# Minibinder substitutions against a PIN family toxin

The target is the PIN family toxin component of a toxin-antitoxin system from a Deltaproteobacteria bacterium.

Target sequence: MLRVVADTNVYISALNFGGVPDQILALARRGRLEMFVSKRILDEIEGVLKRKFRWPPNRTRQALLAISSFATEVEPTERVAVIKQDEPDNRVLECALAAKATIVVSGDSHLRDLGSFKRIRILSPRAFLDAIEA

Starting binder: RIELPVEILEYDDNGFYDVKAKGYPGERYLYKFEDDYFLFDPDDPSNYQRYYEEDGRFFLREQ

The two are predicted to dock like this:
Amino acid sequence: MLRVVADTNVYISALNFGGVPDQILALARRGRLEMFVSKRILDEIEGVLKRKFRWPPNRTRQALLAISSFATEVEPTERVAVIKQDEPDNRVLECALAAKATIVVSGDSHLRDLGSFKRIRILSPRAFLDAIEA
Amino acid sequence: RIELPVEILEYDDNGFYDVKAKGYPGERYLYKFEDDYFLFDPDDPSNYQRYYEEDGRFFLREQ
Repeated sequence: MLRVVADTNVYISALNFGGVPDQILALARRGRLEMFVSKRILDEIEGVLKRKFRWPPNRTRQALLAISSFATEVEPTERVAVIKQDEPDNRVLECALAAKATIVVSGDSHLRDLGSFKRIRILSPRAFLDAIEA
Repeated sequence: RIELPVEILEYDDNGFYDVKAKGYPGERYLYKFEDDYFLFDPDDPSNYQRYYEEDGRFFLREQ
């Protein structure tokens, strides 16, 4: 089973706008891939939904519970500081290491510009979905 | 093409731009994800519109 970490913006875009990001989450919901999160990623999702989209607390909590129902939470044990200008991207890489993920899905150009990090491939949502559709 | 005249007031983390968009009163965000820009009212984000950017100008993606 493919082990995947998605960055915060994949979740934000899926929850508010749907599209390819939501199709990726649907694969995880159906058990077609294993998705992993960390507390840091969940906290960032919560903050953006409340602060930028002004989601009411109950709706936000329900979304976090739904994510936890299909994604496995891991606790990072190594610090990553590869991307100096974008600390949240380092937190995604830390989660991917802890999860032993082989793929990170990110819409962020800084992460995607790396291409890979230690044997972890970094793909855009579109590239990921295209690669696994057969 | 339908252009959206915008004045960018502030950049924010995670791809959010505080904007003043012609024809839309009040506070608006323009959220960038890949090649899409989503214009939405934070008090009603489900009523959003999608744009693409070309040379600093924003154009409506089709409905």

All structures and binding effects here are computed predictions, untested by experiment.

## 1. F33K and P42A

Together, F33K and P42A are predicted to be strongly deleterious. In the starting template, binder Phe33 on strand 3 lies against target Asn9, Val10, Ser13, Pro21, Gly107 and Pro125, while loop residue Pro42 meets target Arg54. The variant cannot be placed reliably. Lysine's charge plausibly suits that uncharged patch poorly, though either substitution could contribute.

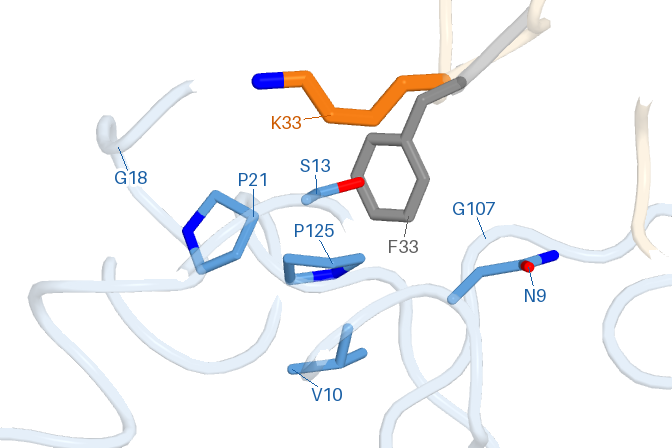
F33K, old side chain gray and new orange, with target residues including Val10, Pro21 and Pro125 in blue. Dashes in these pictures mark polar contacts in a single prediction; some don't hold up in repeat predictions, and the text doesn't count them.

## 2. E34H and P42Q

With the loop substitutions E34H and P42Q, the design is predicted to bind worse. Binder Glu34 rested on target Pro125, whereas histidine only grazes nearby residues. Gln42 hydrogen-bonds to target Arg54 and the Arg51 and Lys52 backbones. These bonds apparently cannot offset lost packing, which extends to binder Phe40 and Asp43.

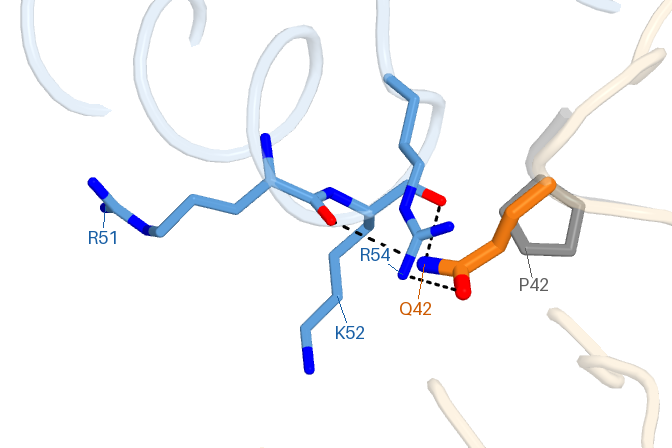
P42Q with target Arg51, Lys52 and Arg54.

## 3. Y31N and Y48K

The Y31N and Y48K variant is predicted to bind far worse. Both binder tyrosines touched target Phe17. Tyr31 (strand 3) also met target Ile12 and hydrogen-bonded to Asn9, while Tyr48 (strand 5) bonded to the Phe17 backbone. No dependable binding mode emerges, perhaps because polar replacements cover this hydrophobic surface poorly.

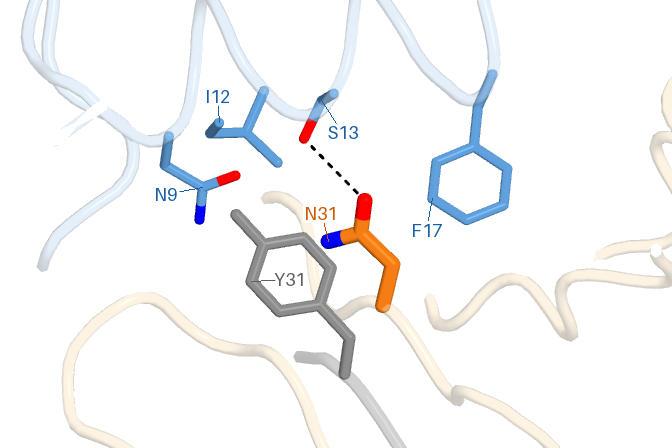
Y31N with target Asn9, Ile12, Ser13 and Phe17.

## 4. D12S and D43E

Combining D12S and D43E is predicted to be deleterious. On binder strand 1, the short, neutral Ser12 gives up a salt bridge to target Lys52. Glu43, in a binder loop, preserves aspartate's bridge to target Arg54 but loses its packing there. Either loss may matter.

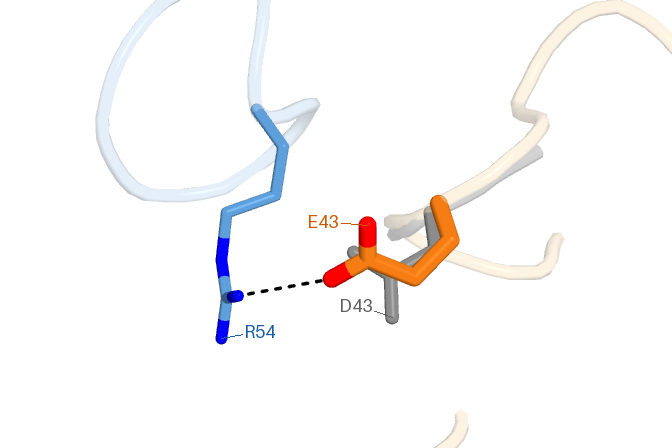
D43E beside target Arg54.

## 5. F16L and F38Q

Worse binding is predicted for F16L with F38Q. Binder Phe16 on strand 2 spans target Val48, Lys52 and Phe53; the smaller leucine reaches only Lys52. On strand 4, Gln38 still touches target Phe17, but an amide is probably a poorer partner than an aromatic ring.

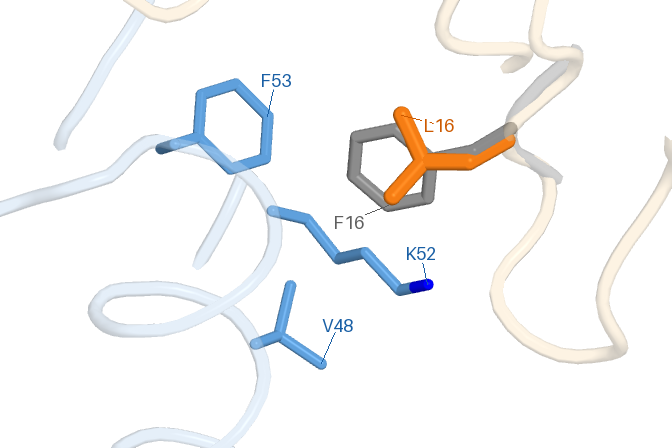
F16L with target Val48, Lys52 and Phe53.

## 6. Y29V and F40P

The pair Y29V and F40P is predicted to be highly deleterious. Binder Tyr29 (strand 3) leaned on target Lys52, and Phe40 (strand 4) on target Phe17 and Phe53. The new complex is too uncertain to interpret. Both rings are gone, and proline, lacking a backbone amide hydrogen, may also disrupt the sheet.

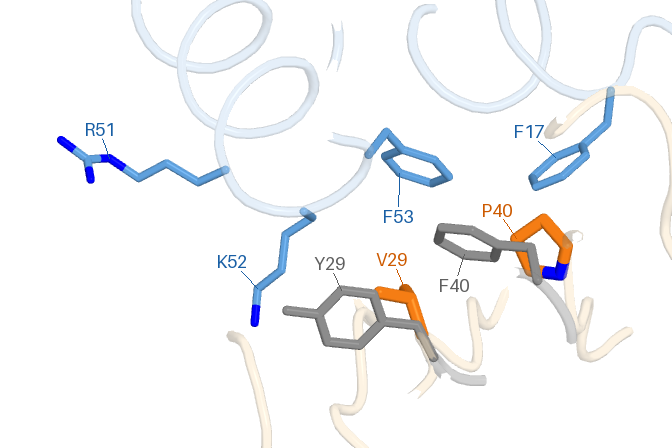
F40P and Y29V with target Phe17, Arg51, Lys52 and Phe53.

## 7. D35T and D43P

A variant carrying the loop substitutions D35T and D43P is predicted to bind worse. Neither residue at binder position 35 engages the target steadily. Pro43 forfeits the salt bridge and packing with target Arg54, the likelier cause, even though binder Pro45 gains contact with target Asn16.

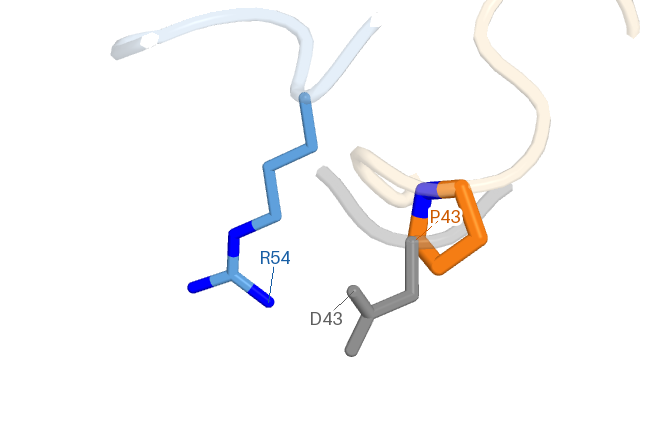
D43P beside target Arg54.

## 8. D12W

Alone, D12W is predicted to be deleterious. Tryptophan lies against target Lys52 but cannot pair with its charge as aspartate did. Packing also disappears between binder Phe40 and target Phe17, and between binder Asp43 and target Arg54.

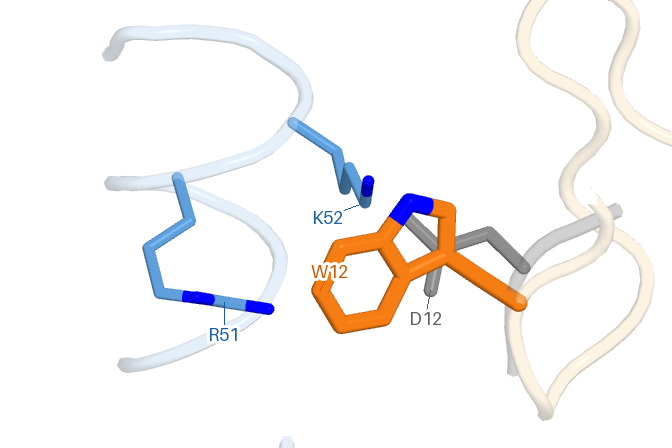
D12W with target Arg51 and Lys52.

## 9. D12W and F40Y

Pairing D12W with F40Y is predicted to be beneficial, and this variant becomes the template. Binder Trp12 again rests on target Lys52. Tyr40 retains target Phe17 and Phe53, adds packing against Lys52 and hydrogen-bonds to its backbone. Binder Tyr29 gains a hydrogen bond to target Arg54. Comparison with variant 8 credits F40Y, probably because it adds a hydroxyl while keeping the ring.

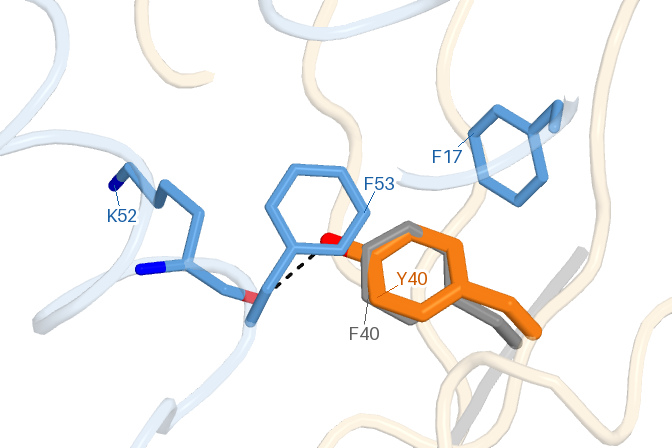
F40Y with target Phe17, Lys52 and Phe53.

## 10. Y29R and E34I

Against the new template, Y29R with E34I is predicted to bind worse. Binder Arg29 bonds to the target Lys52 backbone, but replaces tyrosine's hydrogen bond to target Arg54 with a nearby like charge. Repulsion may outweigh the gains: binder Ile34 reaches target Gly107 as well as Pro125, and binder Asp13 forms a salt bridge with target Lys52.

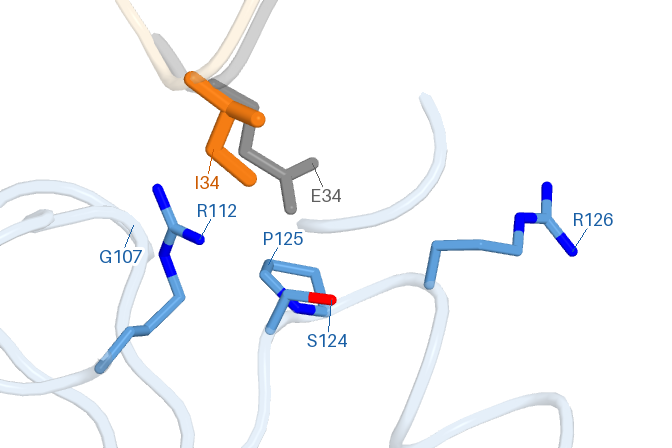
E34I with target Gly107, Pro125 and neighbors.

## 11. Y48F

Y48F is predicted to be neutral, and the template is unchanged. Either ring covers target Phe17. Binder Tyr48 makes no hydrogen bond to the target in this template, so its hydroxyl appears dispensable.

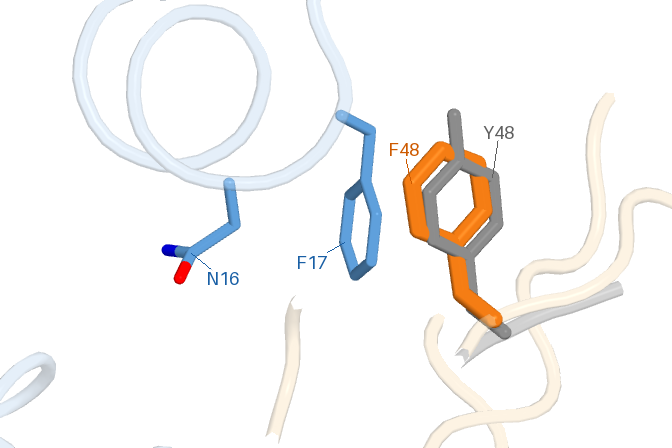
Y48F with target Asn16 and Phe17.

## 12. Y40M

Much worse binding is predicted for Y40M. Flexible methionine still touches target Phe17 and Phe53 but loses the packing and backbone bond at Lys52. Despite some new contacts elsewhere, binder Glu27 and Tyr29 lose polar links to target Arg54, as does binder Tyr31 to target Asn9. Tyrosine at 40 may help position the wider interface.

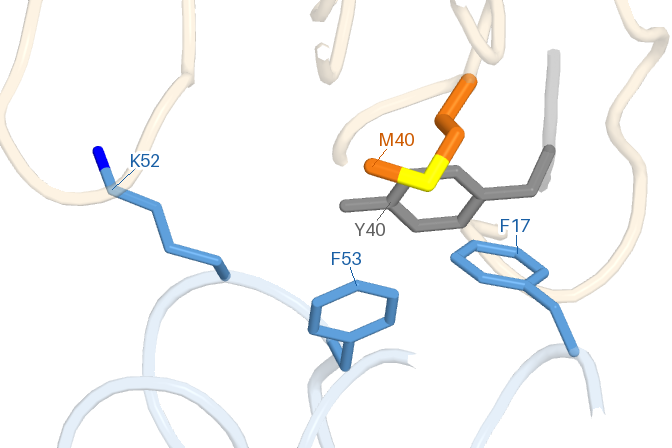
Y40M with target Phe17, Lys52 and Phe53.

## 13. F16L and Y48K

F16L plus Y48K is predicted to be deleterious. Binder Leu16 again misses target Val48, and binder Trp12 and Tyr29 slip off target Lys52. Lys48 keeps contact with target Phe17 and bonds to the Asn16 backbone. Both leucine variants suggest that position 16 prefers a ring, though neither isolates it.

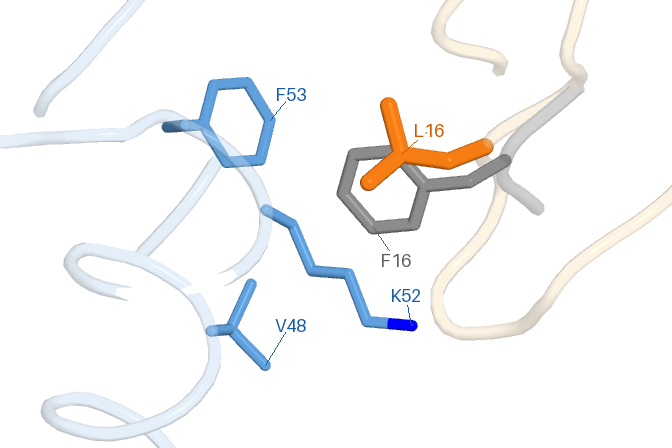
F16L beside target Val48, Lys52 and Phe53.

## 14. N14D and Y48F

The predicted effect of N14D with Y48F is neutral, so neither is kept. Binder loop residue Asn14 only brushes target Asn9 and Glu44. Aspartate puts a like charge near that glutamate with no evident cost, while binder Phe48 maintains contact with target Phe17.

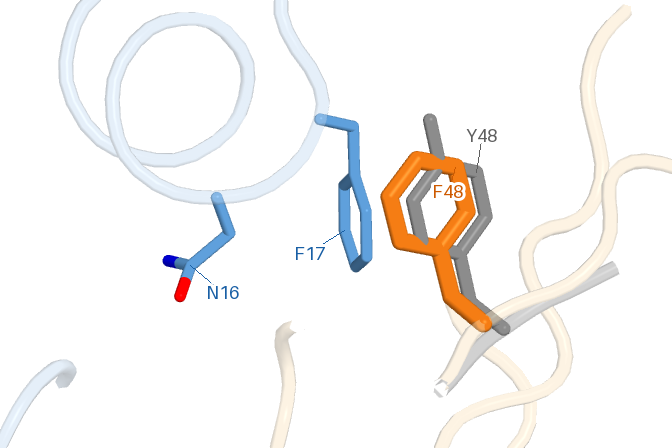
Y48F beside target Asn16 and Phe17.

## 15. Y31L

Y31L is predicted to be severely deleterious. Binder Tyr31 fitted against target Asn9, Ile12 and Phe17 and hydrogen-bonded to Asn9. Leucine scarcely reaches this surface, and a new backbone hydrogen bond from binder Asn14 to target Asn9 seemingly cannot compensate.

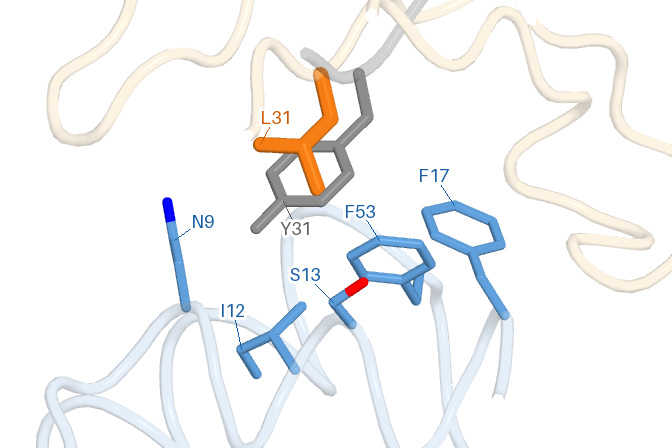
Y31L with target Asn9, Ile12, Ser13, Phe17 and Phe53.

## 16. E34T

The E34T variant is predicted to bind better and becomes the template. Threonine in this loop rests on target Pro125 just as glutamate did, so the contacts do not explain the gain.

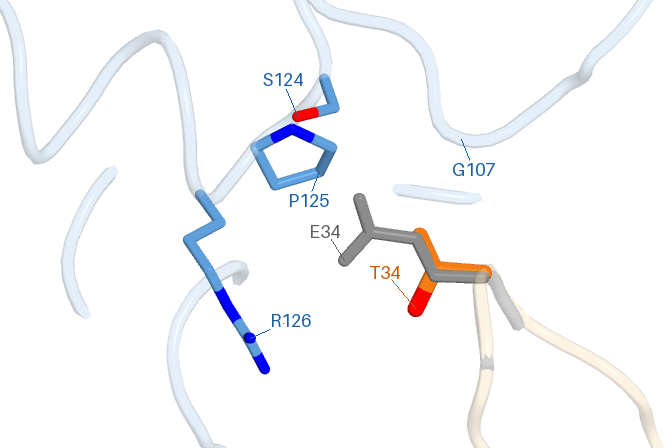
E34T with target Gly107, Ser124, Pro125 and Arg126.

## 17. Y24F and Y31W

Y24F and Y31W together are predicted to be beneficial, and both are kept. Binder loop position 24 has no lasting target contact before or after. Trp31 loses tyrosine's hydrogen bond but covers target Ser13 and Phe53 along with Asn9, Ile12 and Phe17. Binder Asn14 now hydrogen-bonds to target Asn9, and binder Tyr48 to the target Phe17 backbone. The broader ring is the likely contributor, although it is not tested alone.

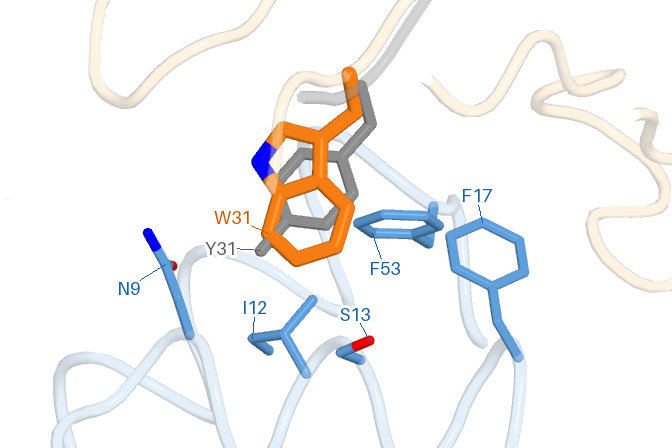
Y31W with target Asn9, Ile12, Ser13, Phe17 and Phe53.

## What this target wants

Variant 17 is the best design, carrying D12W, Y24F, Y31W, E34T and F40Y. It is predicted to bind far better than the start, with a confidently modeled interface.

Final binder: RIELPVEILEYWDNGFYDVKAKGFPGERYLWKFTDDYFLYDPDDPSNYQRYYEEDGRFFLREQ

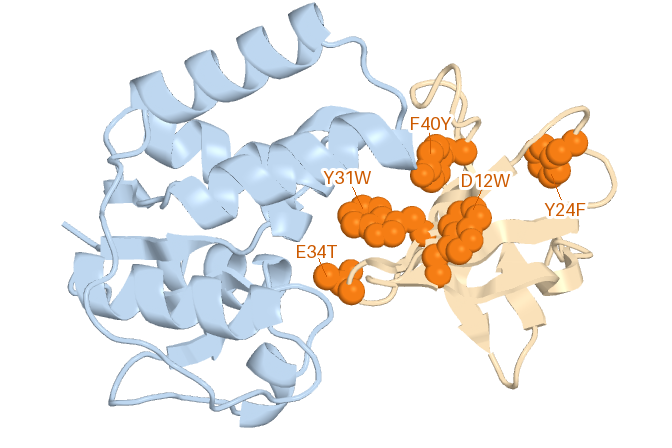
The final complex, target pale blue and binder pale orange, with side chains changed from the start as orange spheres.

The predictions favor an aromatic sheet face over target Phe17 and Phe53. The clearest preferences are a large ring at binder position 31 and tyrosine at 40, which also bonds to the target Lys52 backbone. Position 48 accepts tyrosine or phenylalanine. Paired substitutions suggest, less firmly, keeping phenylalanine at 16, 33 and 38.

Around this core, the models favor threonine at binder position 34, and binder Tyr29 and Asp43 beside target Arg54. Binder Trp12 is carried along with Tyr40 without evidence of a benefit of its own.

The predictions argue against replacing the core rings with smaller or charged side chains, putting proline at 40 or 43, or placing positive charge near target Arg54. Variants that gain hydrogen bonds while losing packing are repeatedly predicted to bind worse.